Reading an antibody's changes against an ACT domain

The target is the ACT domain of GTP pyrophosphokinase from Photobacterium angustum.

Target sequence: TVRVTASERNGLLKELTNTLMNEKVKVAGMKSRVDYKKQMSIMDFELELTDLEVLGRVLKRIEQVKDVAEAKRLYG

Starting antibody Fv, numbered sequentially along each chain: VH: QVQLVQSGAEVKKPGASVKVSCKAFGYTFGDYLIHWVRQAPGQGLEWVGWIYPPLGLTNYAQKFQGRVTMTRDTSISTAYMELSRLRSDDTAVYYCARLDLGEDSGKLMDYWGQGTMVTVSS VL: DIQMTQSPSSVSASVGDRVTIACRASQSVNNNLNWYQQRPGKAPQLLIYAASNLQSGVPSRFSGSGSGTDFTLTINSLQPEDFATYYCQQLSISGATFGGGTKLEIK

In silico complex, binder last:
Amino acid sequence: TVRVTASERNGLLKELTNTLMNEKVKVAGMKSRVDYKKQMSIMDFELELTDLEVLGRVLKRIEQVKDVAEAKRLYG
Amino acid sequence: QVQLVQSGAEVKKPGASVKVSCKAFGYTFGDYLIHWVRQAPGQGLEWVGWIYPPLGLTNYAQKFQGRVTMTRDTSISTAYMELSRLRSDDTAVYYCARLDLGEDSGKLMDYWGQGTMVTVSS
Amino acid sequence: DIQMTQSPSSVSASVGDRVTIACRASQSVNNNLNWYQQRPGKAPQLLIYAASNLQSGVPSRFSGSGSGTDFTLTINSLQPEDFATYYCQQLSISGATFGGGTKLEIK
């Protein structure tokens, strides 16, 4: 699971999913919520990955997307 | 012209399931979320969930988790909502509505289907 | 979890009147607030998006204002076709929450 924390904008979901597809990553699911204290959207993507180098690259690419504050792997 | 056309009315018994379809016309199906919203007779609007057609990603209201499944068939530009273990208080008109995922400001549901009445009665 | 409180629940008014409908969010939604009109037996129709932007084809007698938690829909010079139910809606990637609705009836 990769958690993306971002300032929400209308095109964000499309841009994030395009980024994942361009890295050839399969997305098995997503859950989202809003942190109203921080005024941030939290999107948890379930990714099918076999390689930690791909994960590292994916995380860096997602953090380059406009309005994304953080992208990190959730352990569990 | 942009249009969302839903399947016809359904009458179901408690415990059954219902599957409502929403066929999209006149726009690129993958550029929009499809939201599902219901309205019980004489009541307000209640959000059920959304589906993102290109990847089939879904997000459901907590109230419906475990009972709702949203799917799509991109080859025919159609979204589906299935609700299981029906109860009498699931009686409602179920609407689909699209949401533009473009870069524009504001989030809005500009086109709605005509609604599908689902009646759950013994 | 966000609650949308809409007031009044109903209002009686005459053609030509000015009507104001309020919507309050339990948390700030910035300008992510839409207004819909619903006539009996019909699907909702979008009137206003992003708090204050008129949807294409909506008469200029409709206006929206507010940001954060407090929002207002105003209808100037009511017309016969304006007698309907109005809903505010917060919308985000996590979903949508509608206000309880305001039924506008002819006096």

All structures and binding effects here are computed rather than measured, and may be mistaken.

Problem: What is the binding outcome of isoleucine in place of heavy Tyr52 and glutamate in place of heavy Leu101?

Solution: A predicted reduction, so the starting design stays. Isoleucine keeps the tyrosine's contacts with target Leu13 and Thr17. Glutamate hydrogen-bonds to the backbone of target Gly11, but heavy Asp100 loses its backbone bond to target Asn10, perhaps a poor trade.

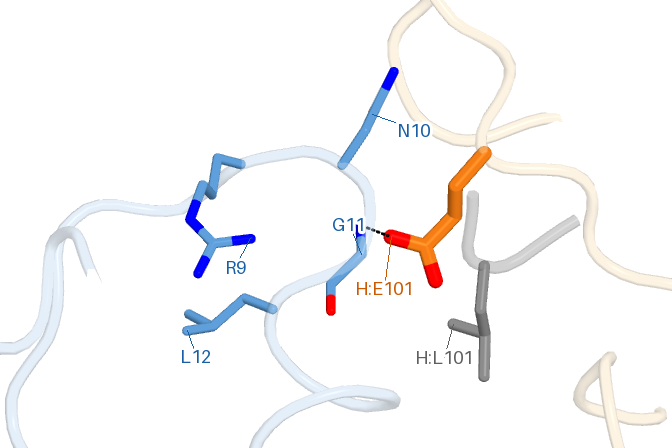
Glutamate in place of heavy Leu101 near target Arg9 to Leu12, with the old side chain gray, the new orange and the target blue. The close-ups each come from a single predicted structure, whose polar contacts are dashed; some don't hold up in repeat predictions, and the text doesn't count them.

Problem: Do glycines in place of light Asn30 and Ala51 improve recognition of the target?

Solution: No, predicted recognition is about the same, and neither is kept. The asparagine only grazed target Gln39 and the alanine had no steady contact, so there was probably little to lose.

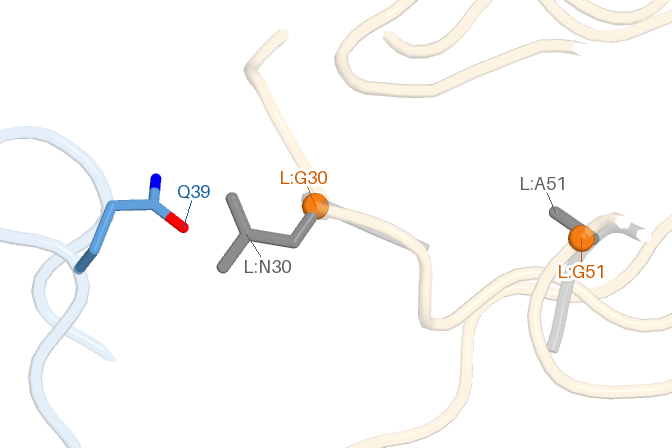
Glycines in place of light Asn30 and Ala51, with target Gln39.

Problem: What do proline in place of heavy Gly106 and asparagine in place of light Ser28 do to affinity?

Solution: They raise predicted affinity, and both carry forward. Proline gains a backbone hydrogen bond with target Asn10 as heavy Gly102 loses one, while asparagine preserves the backbone bond to target Gln39. The contacts explain little, though proline may stiffen its loop.

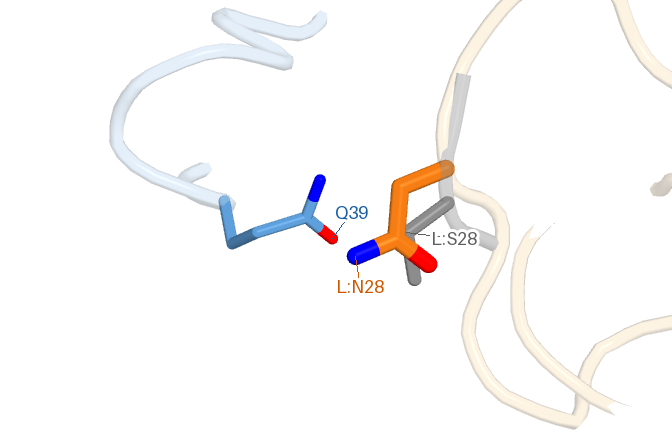
Asparagine in place of light Ser28, beside target Gln39.

Problem: Which way does binding move with glutamate in place of heavy Asp31 and asparagine in place of heavy Leu57?

Solution: Sharply downward, in the prediction. Glutamate keeps the charge but loses the salt bridge to target Lys14, and polar asparagine gives up leucine's packing against target Val27 and Gly29. Either loss could matter.

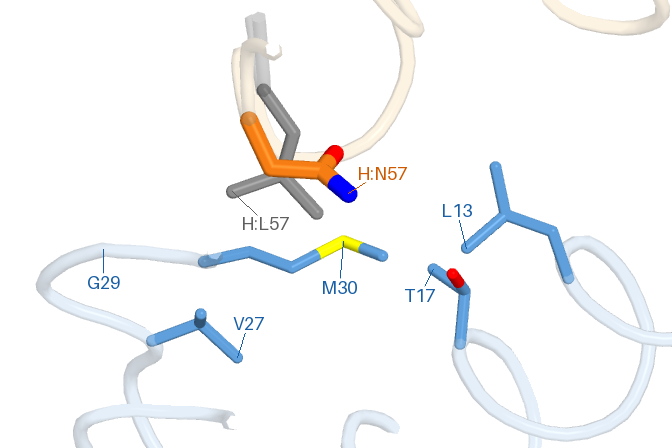
Asparagine in place of heavy Leu57, near target Leu13, Val27, Gly29 and Met30.

Problem: Does the variant with tyrosine in place of heavy Leu57 and aspartate in place of light Ser94 show enhanced affinity over the best design so far?

Solution: No, modelled affinity is diminished. Tyrosine reaches target Leu13, Met30 and Phe45, and aspartate hydrogen-bonds to target Val34 and Tyr36. However, heavy Leu55 leaves target Met21 and light Ile93 leaves target Leu13, suggesting that the new contacts disturb useful old ones.

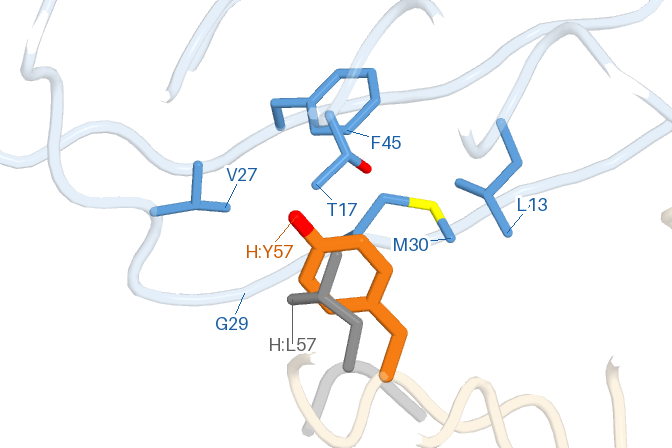
Tyrosine in place of heavy Leu57, near target Leu13, Val27, Met30 and Phe45.

Problem: What comes of tyrosine in place of heavy Pro106 and histidine in place of light Ile93?

Solution: A reduction in predicted binding. Tyrosine loses the proline's backbone bond with target Asn10. Histidine retains the isoleucine's contacts and adds bonds to the backbone of target Arg9 and Asn10, but its polar ring may be a poorer neighbour for target Leu13.

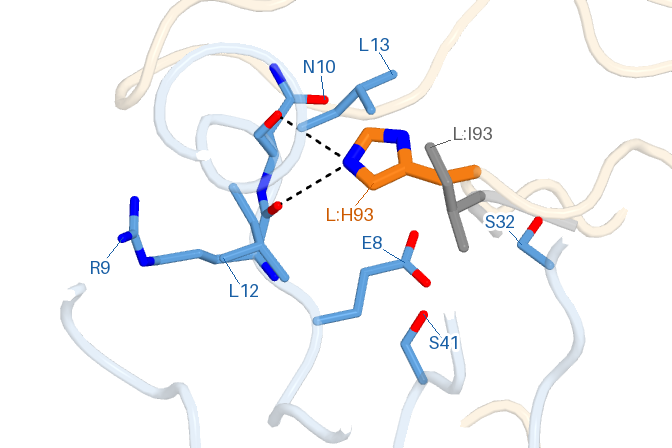
Histidine in place of light Ile93, near target Glu8, Arg9, Asn10 and Leu13.

Problem: Is the target better recognized with tyrosine in place of heavy Lys107 and serine in place of light Asn28?

Solution: No, computed recognition worsens. Serine keeps the backbone bond to target Gln39. Tyrosine hydrogen-bonds to target Glu8 and Arg9, but light Ile93 loses its hold on that glutamate, possibly displaced by the ring.

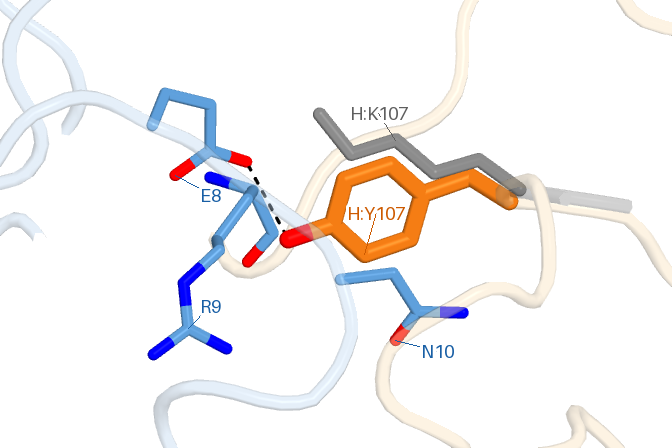
Tyrosine in place of heavy Lys107, beside target Glu8, Arg9 and Asn10.

Problem: How do leucine in place of heavy Asn59 and glutamine in place of heavy Leu99 affect affinity?

Solution: They are predicted to raise it, and both join the best design so far. Leucine trades a hydrogen bond to target Ser32 for packing against target Met30 and Lys31. Glutamine hydrogen-bonds to target Asn10, which the old leucine only brushed. Each seems to suit its surroundings, one greasy and one polar, though the trial cannot divide the credit.

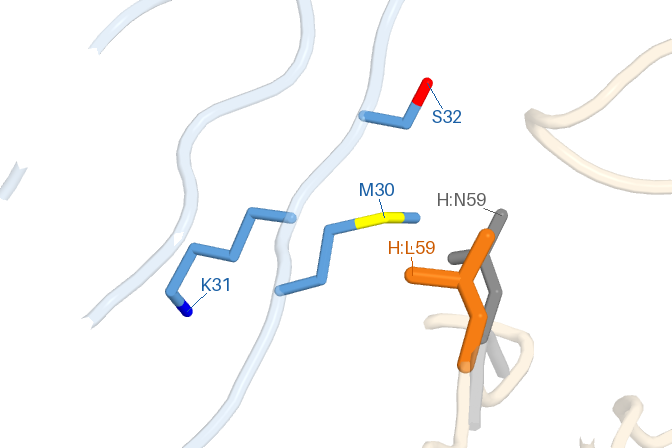
Leucine in place of heavy Asn59, beside target Met30, Lys31 and Ser32.

Problem: In which direction does binding go with leucine in place of heavy Pro106 and tyrosine in place of light Asn28?

Solution: Downward, as modelled. Leucine, like proline, hardly reaches target Asn10, and tyrosine preserves the contacts with target Gln39. The cost may be indirect, since heavy Leu59 slips off target Met30 and light Asn30 loses a bond to target Gln39.

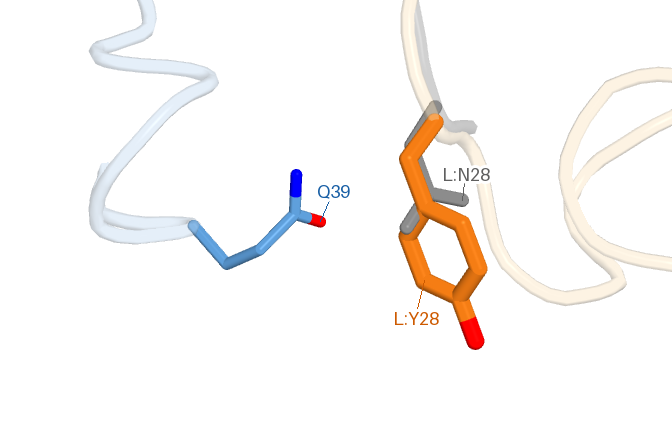
Tyrosine in place of light Asn28, beside target Gln39.

Problem: What is the outcome of glycine in place of heavy Leu33 and arginine in place of heavy Thr58?

Solution: Weaker predicted binding. Glycine loses a faint contact with target Leu13, and arginine, like threonine, only skims target Met30. Heavy Trp50 and Leu57 lose packing on target Met30 and Gly29 respectively, so the replaced residues may have supported their neighbours.

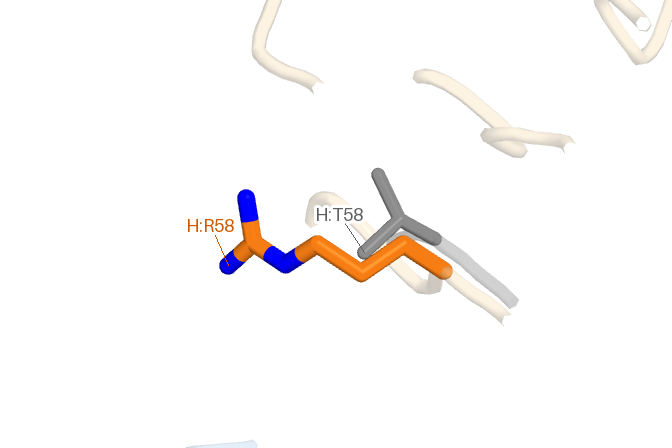
Arginine in place of heavy Thr58, with no target residue close enough to draw.

Problem: Do serines in place of heavy Tyr52 and Glu103 confer improved recognition?

Solution: No, predicted recognition is far worse. The tyrosine's packing against target Thr17 disappears, and the glutamate's salt bridge to target Arg9 gives way to a hydrogen bond with target Glu15. The small serines apparently cannot make up for these losses.

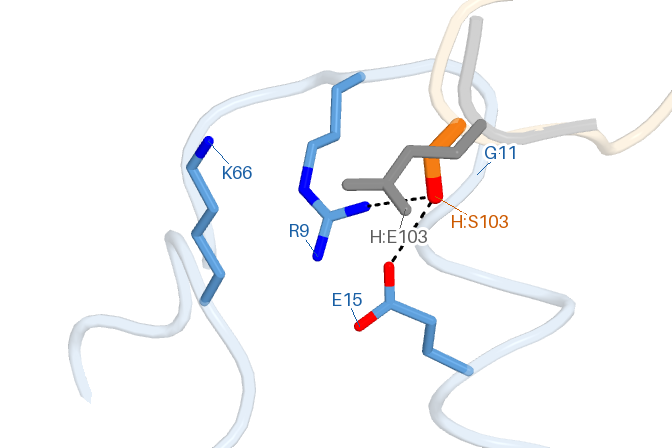
Serine in place of heavy Glu103, near target Arg9, Gly11, Glu15 and Lys66.

Problem: What happens to affinity with valine in place of heavy Tyr52 and tyrosine in place of heavy Leu57?

Solution: It is expected to fall. Valine still rests against target Thr17, and the new tyrosine again reaches target Leu13 and Phe45. Heavy Gln99 and Asp100, however, lose their bonds to target Asn10, which may outweigh the added packing.

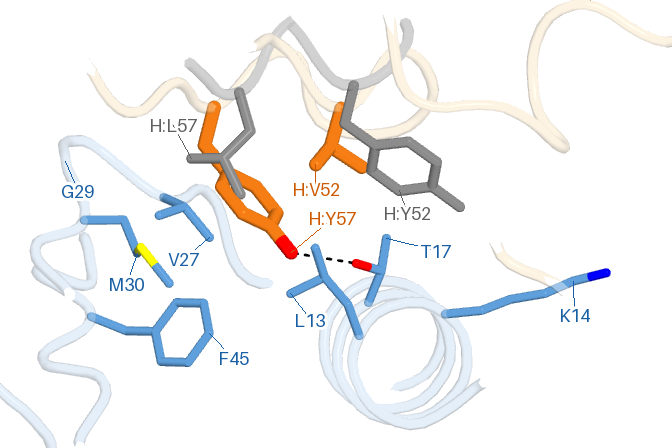
Valine and tyrosine in place of heavy Tyr52 and Leu57, near target Leu13, Thr17, Met30 and Phe45.

Problem: Where does binding move with leucine in place of light Gln27 and proline in place of light Ser94?

Solution: Steeply downward, by prediction. Leucine lies against target Tyr36 as glutamine did. Proline contacts target Ser32 to Val34 but, lacking a hydroxyl and a backbone NH, forfeits the serine's hydrogen bonds to that strand. Light Asn28 also loses its bond to target Gln39.

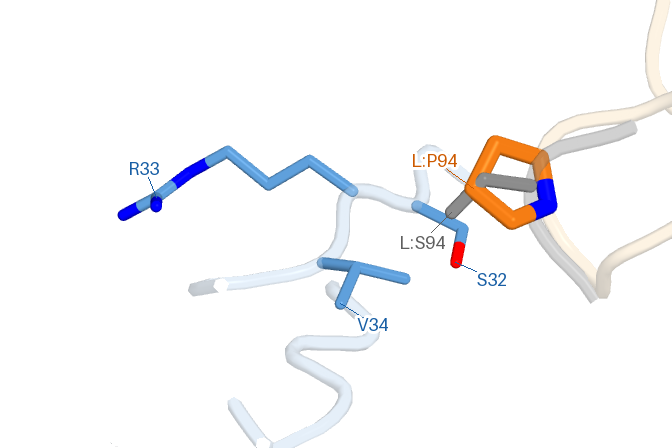
Proline in place of light Ser94, beside target Ser32, Arg33 and Val34.

Problem: Does the variant with arginine in place of heavy Asp31 and asparagine in place of heavy Tyr52 bind more tightly than the best design so far?

Solution: No, its computed affinity is lower. Arginine puts a positive charge beside target Lys14, turning a salt bridge into likely repulsion, and asparagine scarcely reaches target Thr17, where the ring used to rest.

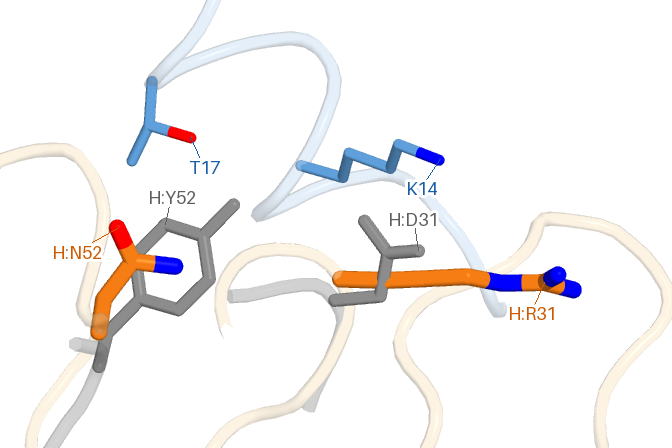
Arginine and asparagine in place of heavy Asp31 and Tyr52, near target Lys14 and Thr17.

Problem: What is the result of serine in place of light Asn28 and tyrosine in place of light Ser94?

Solution: A large reduction in predicted binding. The new serine loses contact with target Gln39. Tyrosine packs against target Glu8, Val34 and Ser41 but drops the hydrogen bonds to target Ser32 and Arg33, perhaps being too bulky to sit along that strand.

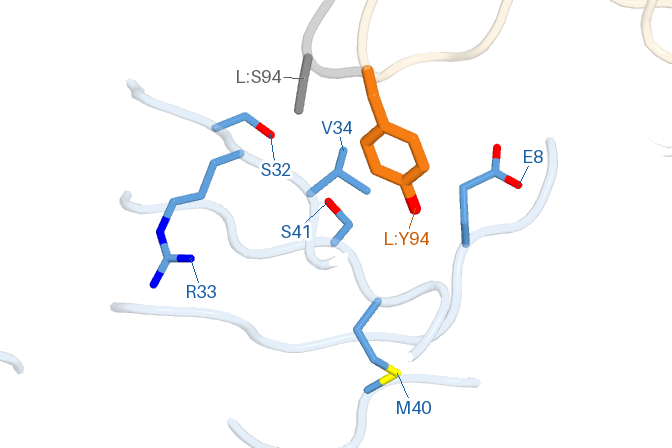
Tyrosine in place of light Ser94, near target Glu8, Ser32, Val34 and Ser41.

Problem: Does recognition improve with serine in place of heavy Lys107 and valine in place of light Ser92?

Solution: Yes, predicted recognition improves, and both changes are kept. Serine gives up the lysine's salt bridge to target Glu8 and hydrogen-bonds to target Asn10. Valine packs against target Glu8 and Val34, which its predecessor only grazed. Together, these closer fits may repay the lost charge pairing, including that of heavy Glu103 with target Arg9.

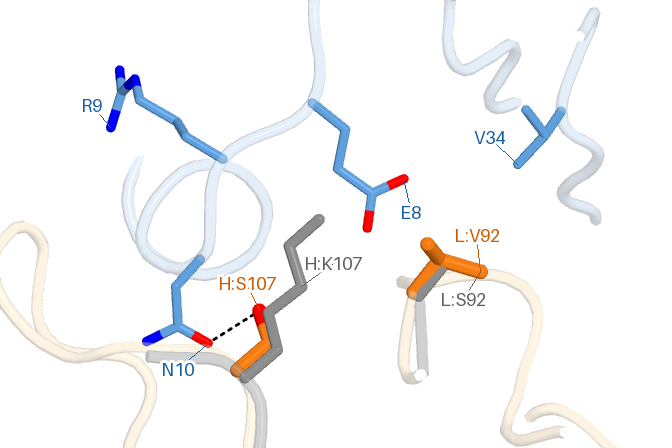
Serine in place of heavy Lys107 and valine in place of light Ser92, near target Glu8, Asn10 and Val34.

Problem: What do glycine in place of light Asn28 and serine in place of light Ile93 do to affinity?

Solution: They lower it in the model. Both positions keep their backbone bonds, to target Gln39 and Glu8 respectively. Serine adds hydrogen bonds to target Glu8 and Ser41 but abandons the packing on target Leu13 and Met43, which probably want a nonpolar partner.

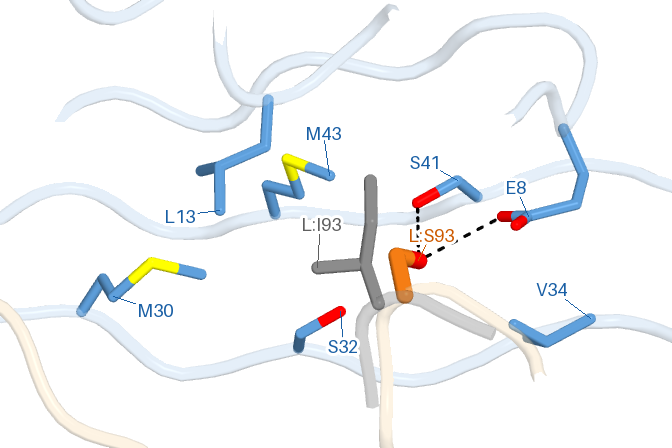
Serine in place of light Ile93, near target Glu8, Leu13, Ser41 and Met43.

Problem: Which way does binding shift with aspartate in place of heavy Tyr52 and histidine in place of light Ile93?

Solution: Downward, as computed. Aspartate makes no lasting contact where tyrosine met target Thr17. Histidine keeps the isoleucine's contacts and bonds to the backbone of target Arg9. The missing tyrosine is a plausible cause, but histidine may share the blame.

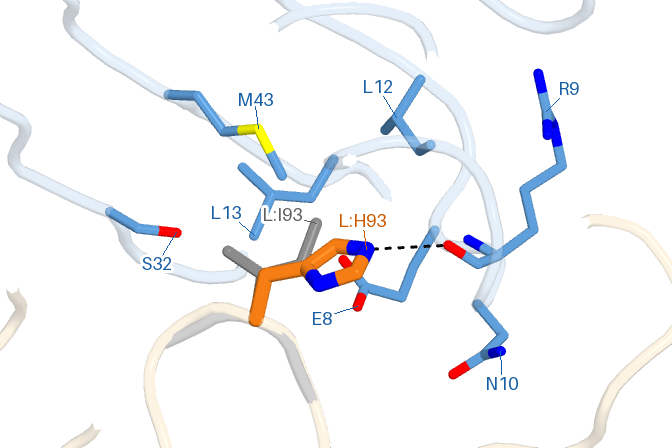
Histidine in place of light Ile93, near target Glu8, Arg9, Leu13 and Met43.

The best design overall carries heavy Leu59, Gln99, Pro106 and Ser107 with light Asn28 and Val92. It is predicted to bind far better than the start, with a confidently modelled interface.

Its sequence: VH: QVQLVQSGAEVKKPGASVKVSCKAFGYTFGDYLIHWVRQAPGQGLEWVGWIYPPLGLTLYAQKFQGRVTMTRDTSISTAYMELSRLRSDDTAVYYCARQDLGEDSPSLMDYWGQGTMVTVSS VL: DIQMTQSPSSVSASVGDRVTIACRASQNVNNNLNWYQQRPGKAPQLLIYAASNLQSGVPSRFSGSGSGTDFTLTINSLQPEDFATYYCQQLVISGATFGGGTKLEIK

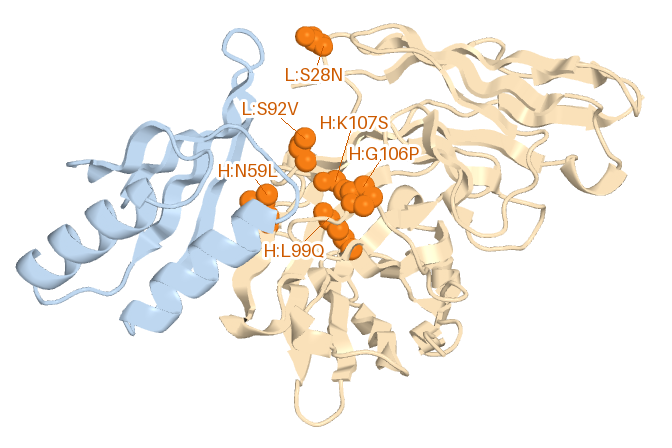
The whole complex, with the target pale blue, the antibody pale orange and the side chains that differ from the start as orange spheres.

The predictions favor nonpolar cover for the target's helix and neighbouring strands. Heavy Trp50, Tyr52, Leu55, Leu57 and Leu59 spread over target Leu13, Thr17, Met21, Val27 and Met30, while light Val92 meets target Val34 and light Ile93 meets target Leu13 and Met43. Elsewhere they favor well-placed polar groups: heavy Asp31 opposite target Lys14, heavy Gln99, Ser107 and the loop backbone around target Asn10, light Asn28 at target Gln39, and a small serine at light 94 beside target Ser32 and Arg33.

They disfavor replacing heavy Tyr52 or Pro106, a longer or positive residue at heavy 31, asparagine or tyrosine at heavy 57, polar residues at light 93, and proline, tyrosine or aspartate at light 94. Because the changes came in pairs, each preference is an inference. Added contacts often accompany weaker predicted binding, so judge a new side chain also by what its neighbours lose.